The binding site on the ribosomal processing cysteine protease Prp, from the Terrabacteria group, is a largely helical surface that mixes leucine, isoleucine and methionine with small polar residues and charges of both signs. A binder has to cover the nonpolar patches without stranding the polar groups beside them.

Target sequence: MIKYKVTKCDDEYKIEVKGHANQNPYGSDIVCASVSTALIMTYNLLERLNLFRCNITAPVCEEGLFSLNMKLSDNTLKEILNNLSDSLDMLASAYPKYIKSEK

The starting design, a 93-residue minibinder, contacts this site through two helices: HISSDDDADDDLVEALFKILQKYFDLLEKLEDNGADQDKLEEAVVSFNKVLIEVIRKLRPSARKEFKEQAKYVFKKRKGSRLAKLFIEVIEEA

Predicted structure:
Amino acid sequence: MIKYKVTKCDDEYKIEVKGHANQNPYGSDIVCASVSTALIMTYNLLERLNLFRCNITAPVCEEGLFSLNMKLSDNTLKEILNNLSDSLDMLASAYPKYIKSEK
Amino acid sequence: HISSDDDADDDLVEALFKILQKYFDLLEKLEDNGADQDKLEEAVVSFNKVLIEVIRKLRPSARKEFKEQAKYVFKKRKGSRLAKLFIEVIEEA
């Protein structure tokens, strides 16, 4: 089971993505690959656009753990992070057995 | 149950494709809003190795279907340089 938690306020965005379904049926590999694609593309955009300058804490991008905590001082940053949240929400709605939003 | 492997391949192709489309649409939005084109292209290029590895983990029939569908959709984009970069990565995989 992949679990993610998004905490937003006017000037902060925090996301943590935990878990892995690496031993499960091929369907869980689909969800893992899709989540990894979203996380890595988001990470690459933030890096290349120099948006990690807005970090509150150091980003984590490891197998089974992804974590960002950022100050929302830039509209481009907001667009990228909202797209990540929306992508994970889409996957959780489509594949609730494999990925779930934590409140 | 026997048909579940074929259904899982179709689902895998669909899920990966939807995520890539969503990120491509984001890139177009950022481009339209004045984001640095060279940096957007660098982000796509630095993703290449990861995307290639994800595509190569697909079963051969699913990989072929994903590559064909992705090339079809990205070639329909309005001469976008970002779309060209995705097509090049997909062909390399």

All structures and outcomes here are computed by a predictive model, and none is measured. Each variant is made from and compared with the incumbent, the best design so far. Edits always refer to the binder, and residues of Prp are marked as the target's.

The first variant combines L30H and E42K. L30 in helix 1 packs against target T76 and I80, and E42 in helix 2 against target R48. The variant ranks far lower. H30 trades target I80 for L49, and K42 only grazes target R48. A polar ring on a nonpolar patch and a positive charge beside arginine are both plausible costs.

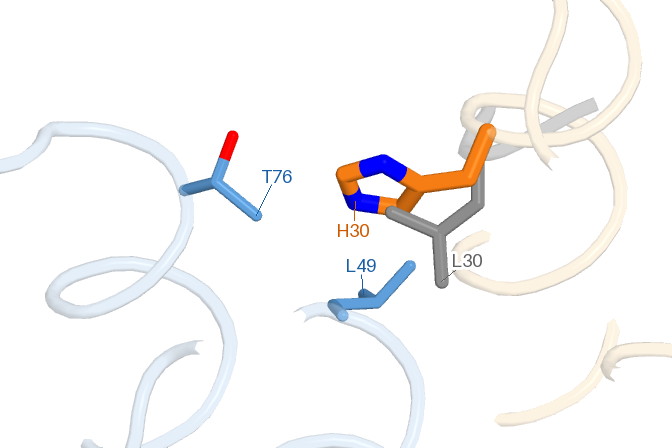
L30H near target L49 and T76, with the old binder laid onto the new pose; close-ups show old side chains in gray, new ones in orange and target residues in blue. In every panel, a dashed line is a polar contact in that particular model; the discussion ignores those that don't recur across predictions.

Y23F, S46D and V54T alter a tyrosine lying on target M41 and L45, a serine brushing target N44 and R48, and a valine on target A33. Predicted affinity increases, and this variant becomes the incumbent. F23 keeps target M41, while D46 meets target N44 and forms a salt bridge with R48. T54 hydrogen-bonds to target T37 and the A33 backbone. The new polar pairings probably help, although no edit is isolated.

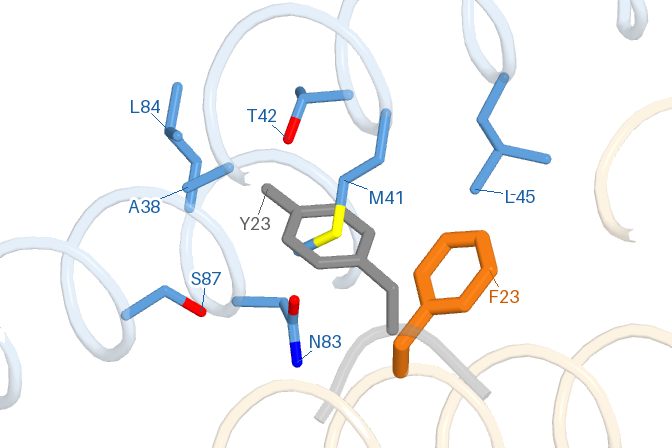
Y23F among target residues including M41, L45 and S87.

F17M changes a residue with no steady target contact, and E42R replaces a glutamate now salt-bridged to target R48. The ranking is essentially unchanged, so the incumbent stays. M17 also makes no lasting contact, and R42 lies against target R48 despite their like charges. Position 42 may matter less with D46 also pairing with that arginine.

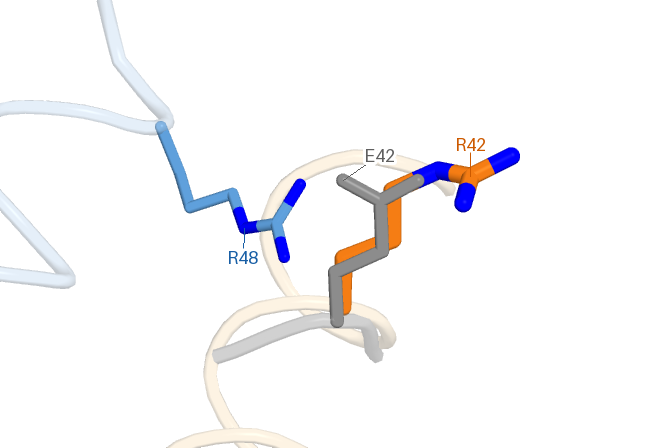
E42R beside target R48.

N48M and V50T both fall in helix 2, where N48 has no lasting target contact and V50 touches target T37 and I40. The pair is expected to help and is carried forward. T50 retains only target T37, M48 stays off the target, and binder F23 regains target L45. These contacts do not clearly explain the gain, though methionine may favor the helix more than asparagine does.

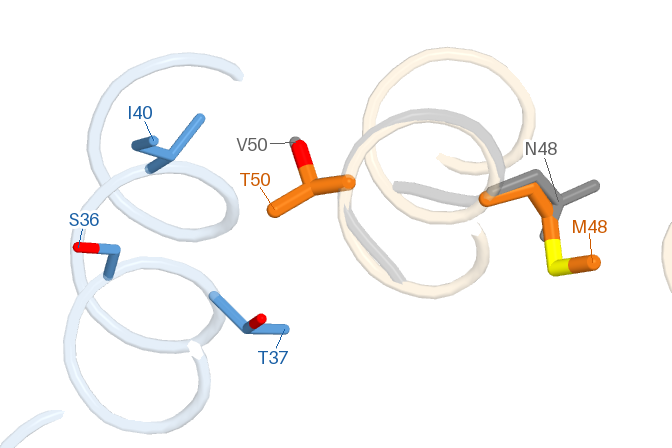
V50T and N48M, with target S36, T37 and I40.

K39R, L40H and R59G come next. K39 grazes target R48 and L49, L40 grazes target L45, and the loop residue R59 has no steady contact. This variant ranks lower. R39 reaches target R48 and N50, H40 and G59 make no stable contact, and binder K22 loses its salt bridge to target D86. Crowding positive charges or making position 40 polar could be responsible.

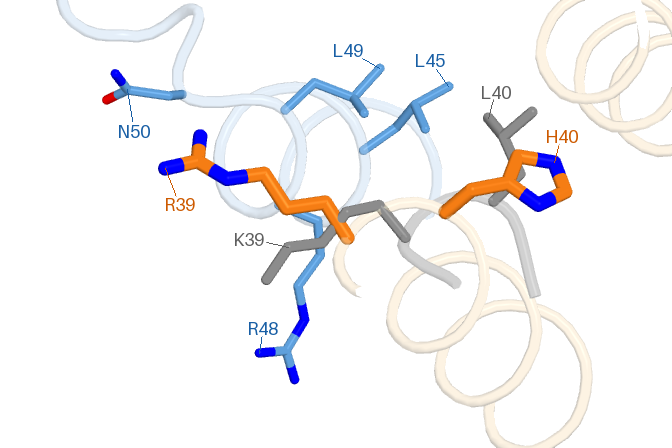
K39R and L40H near target L45, R48, L49 and N50.

D9A, L26K and L27F all lie in helix 1. D9 is not in steady contact, L26 sits on target E79, I80 and N83, and L27 on target L45. Predicted affinity decreases sharply. The model cannot place this binder with confidence, so any explanation is tentative, but a charged lysine may be a poor cover for target I80.

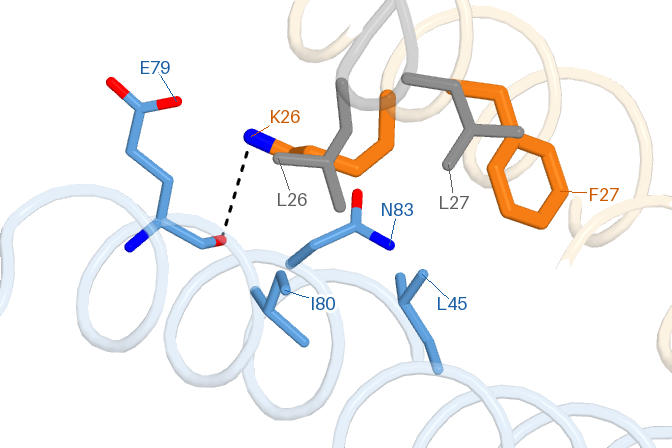
L26K and L27F with target L45, E79, I80 and N83.

T54V removes the hydroxyl that bonds to target A33 and T37, and R59I changes the noncontacting loop arginine. The result is expected to be a much weaker binder. V54 still touches target A33 but forms neither hydrogen bond, and I59 stays clear of the target. Because valine and threonine are similar in shape, the lost hydroxyl is the likely cause, although R59I may contribute.

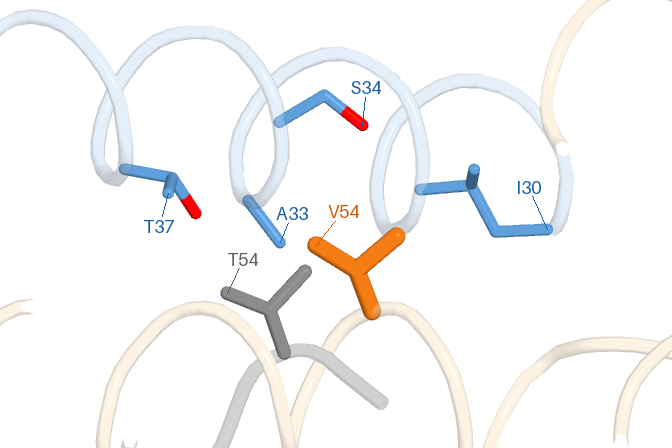
T54V near target I30, A33, S34 and T37.

K39M, T50D and R59V replace the lysine at the edge of target R48 and L49, the threonine on target T37, and the loop arginine. Together they are expected to hurt. M39 packs more fully, but D50 leaves target T37 and only skims I40 and N44, while binder T54 loses its backbone hydrogen bond. A carboxylate without a positive partner probably suits this spot poorly.

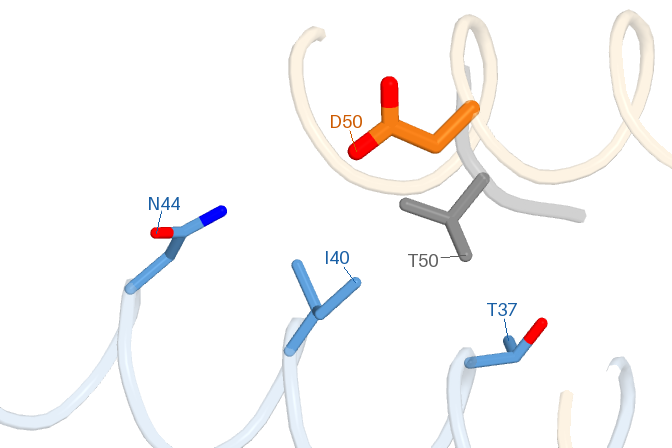
T50D near target T37, I40 and N44.

A8V, L26V and R59N affect an alanine brushing target Y95, the leucine on target E79, I80 and N83, and the loop. The variant falls far below the incumbent in rank. V8 adds no contact, and V26 keeps target I80 and N83 but no longer reaches E79. Valine is shorter than leucine and less suited to a helix, which may loosen this part of the interface.

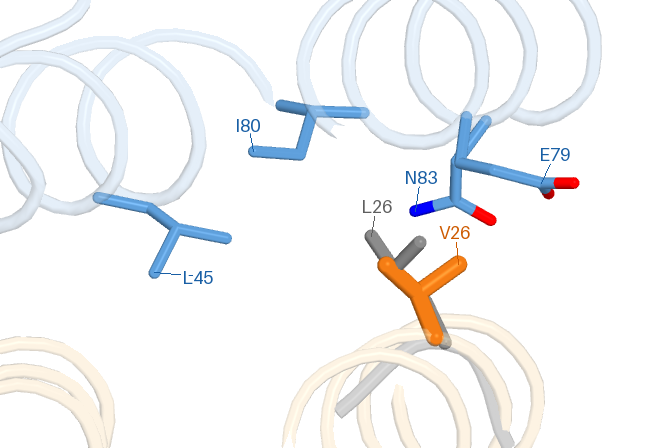
L26V with target L45, E79, I80 and N83.

In the variant with A15L, N33E and R59S, only the original A15 touches the target, lightly, at M90, L91 and A94. Predicted affinity decreases. L15 packs against target L91 and Y95, but E33 lies near the like-charged target E79, and binder K57 loses target D29 and I30. Repulsion, or displacement by the larger leucine, may outweigh the added packing.

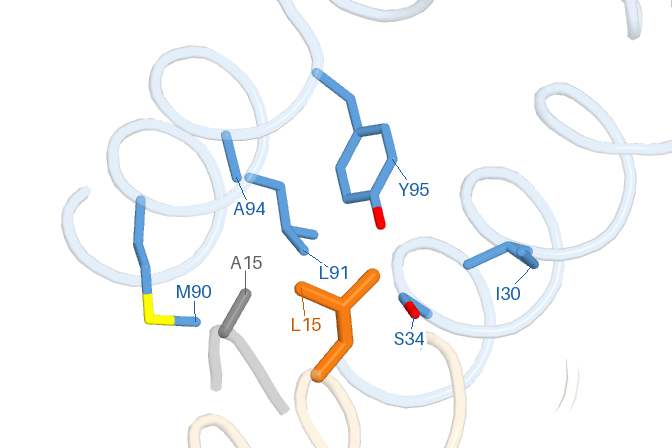
A15L among target residues including M90, L91, A94 and Y95.

D11Q, L40M and F47Y change residues that respectively brush target A94, brush target L45, and rest on target T37 and M41. A weaker binder is expected. Q11 and Y47 keep the same partners and M40 reaches target L49, but binder I19 and F23 lose target M41 and L45, respectively. The larger ring or longer side chain may disturb this neighboring packing.

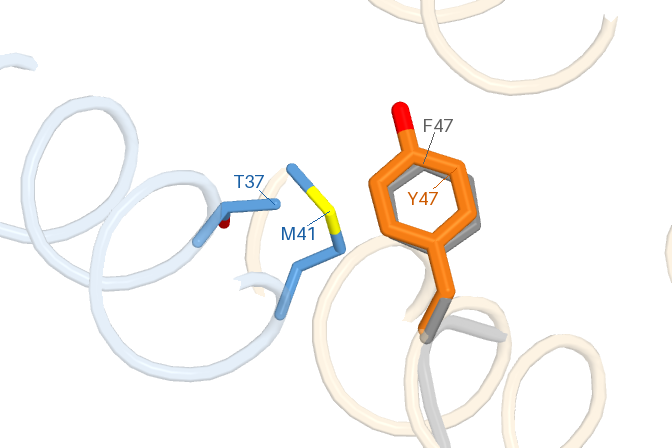
F47Y beside target T37 and M41.

L12F, L16A and L27I replace helix 1 leucines that contact target I30 and Y95, target S34, and target L45, respectively. The variant ranks much lower. F12 exchanges target Y95 for A33, A16 loses steady contact, and I27 scarcely reaches target L45. All remain nonpolar, which suggests that side-chain size and shape matter here.

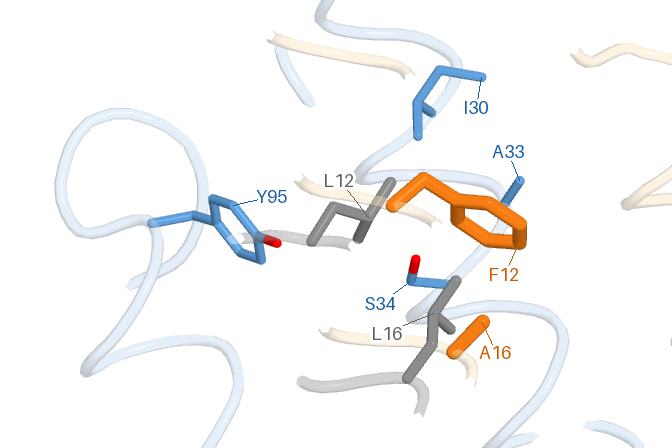
L12F and L16A near target I30, A33, S34 and Y95.

K22Y, L27Q and T50D are tested together. K22 lies on target M90 and salt-bridges to D86, while L27 covers target L45 and T50 touches target T37. The edits are expected to hurt considerably. The pose shifts, Y22 packs on target D86, S87 and M90 without the charge pairing, Q27 only skims target L45, and D50 meets target I40. Polar groups facing these nonpolar residues probably add to the cost of the lost bridge.

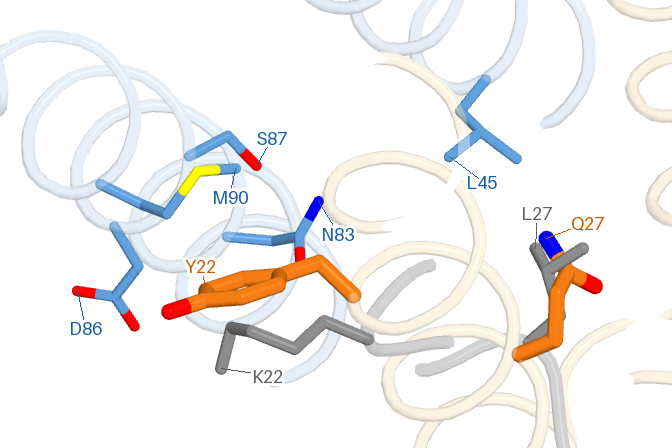
K22Y and L27Q with target L45, N83, D86, S87 and M90.

F23Y and T50V restore starting residues at the contacts with target M41 and L45 and with target T37, accompanied by R59S in the loop. Predicted affinity holds about level, and the incumbent is retained. Y23 keeps the same partners, and V50 adds target I40. Both positions seem to accept a hydroxyl or its absence, hinting that the earlier gains owe more to D46, T54 or M48.

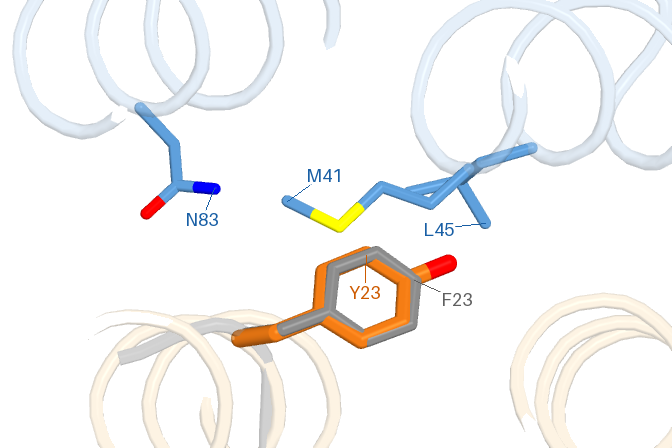
F23Y near target M41, L45 and N83.

L16K, L27F and D46E alter the leucines on target S34 and L45 and the aspartate that meets target N44 and R48. This combination ranks lower. E46 preserves the salt bridge and hydrogen-bonds to target N44, and F27 covers target M41 and L45. However, K16 only grazes target A33 and S34, and binder I19 loses target M41 and S87. Disturbed helix 1 packing is the likelier cause.

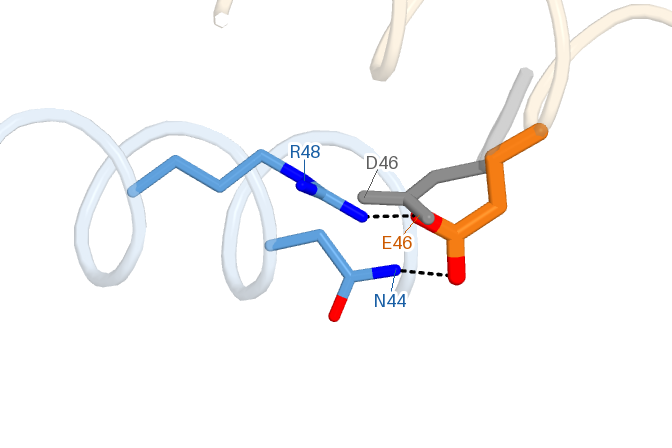
D46E beside target N44 and R48.

L40A shortens a leucine that only brushes target L45, and R59K conserves the loop's charge. Predicted affinity drops steeply. A40 grazes target L49, while binder I19, L27 and D46 lose target M41, L45 and N44, respectively. L40 may support the binder's own helical packing, since its direct contact seems too slight to explain the loss.

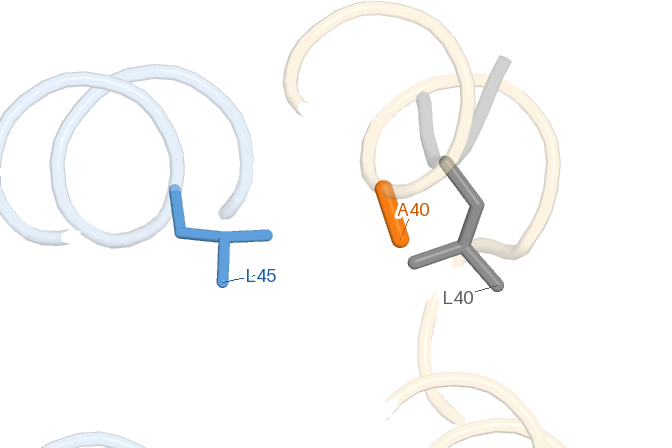
L40A near target L45.

A8R, F47A and K57R replace the alanine near target Y95, the phenylalanine on target T37 and M41, and a lysine spanning target D29, I30 and A33. The variant ranks about level with the incumbent, which stays. R8 has no steady contact, A47 keeps only target M41, and R57 only target A33. The ring at position 47 appears dispensable, at least in this combination.

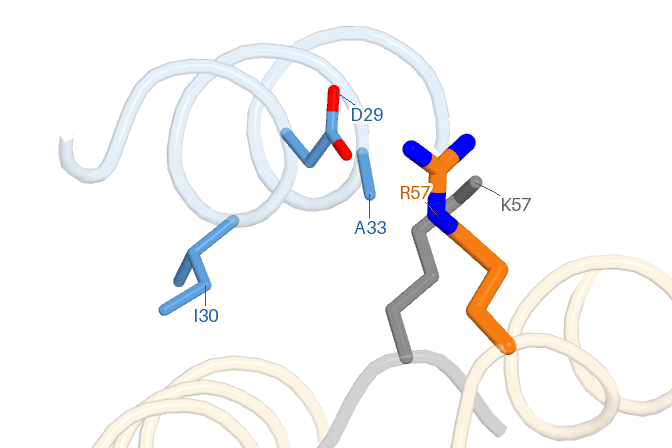
K57R near target D29, I30 and A33.

K22P, F47Y and R59L change the lysine on target D86 and M90, the ring on target T37 and M41, and the loop arginine. The variant is expected to bind more weakly. P22 loses the salt bridge and only brushes target N83 and M90, while Y47 keeps target M41 alone. Proline lacks a backbone hydrogen-bond donor and probably distorts helix 1.

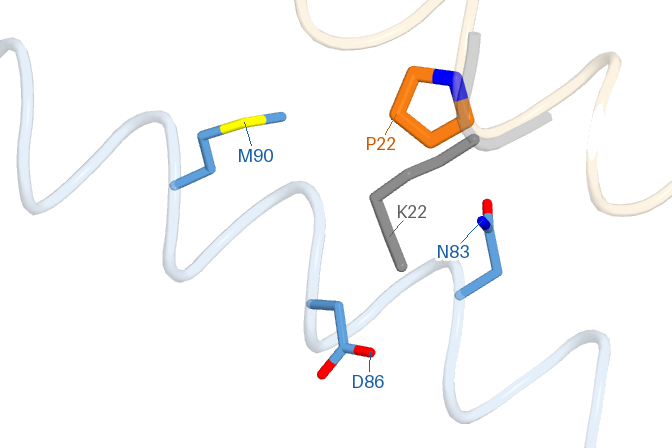
K22P near target N83, D86 and M90.

The best design overall carries Y23F, S46D, N48M, V50T and V54T, ranks far higher than the start, and has a confidently predicted interface: HISSDDDADDDLVEALFKILQKFFDLLEKLEDNGADQDKLEEAVVDFMKTLIETIRKLRPSARKEFKEQAKYVFKKRKGSRLAKLFIEVIEEA

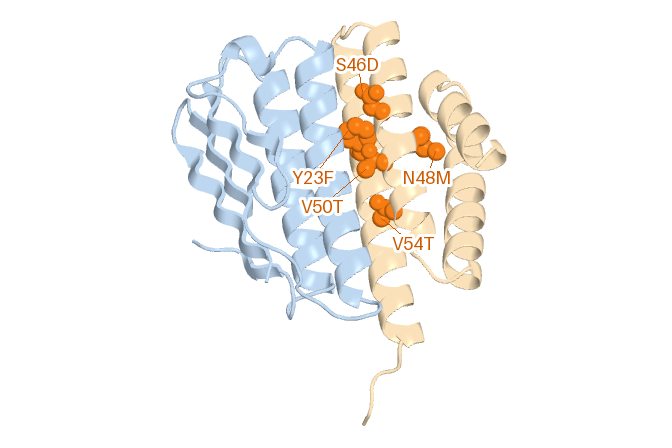
The final complex, with the target in pale blue, the binder in pale orange and side chains that differ from the start as orange spheres.

For this target, the predictions favor a largely nonpolar helix 1. Leucines at binder positions 12, 16, 26, 27 and 30 cover target I30, S34, L45 and I80, while I19 and an aromatic residue at 23 meet target M41. Binder lysines 22 and 29 pair with target D86 and E79. On helix 2, the predictions favor an acid at 46 for target R48 and N44, threonine at 54 for target T37 and the A33 backbone, threonine or valine at 50, and leucine retained at 40.

Because edits always come in groups, these preferences remain inferences. The changes to avoid appear to be shrinking the contact leucines or making them polar, replacing K22, removing the T54 hydroxyl, and placing an acid at binder position 50 or near target E79.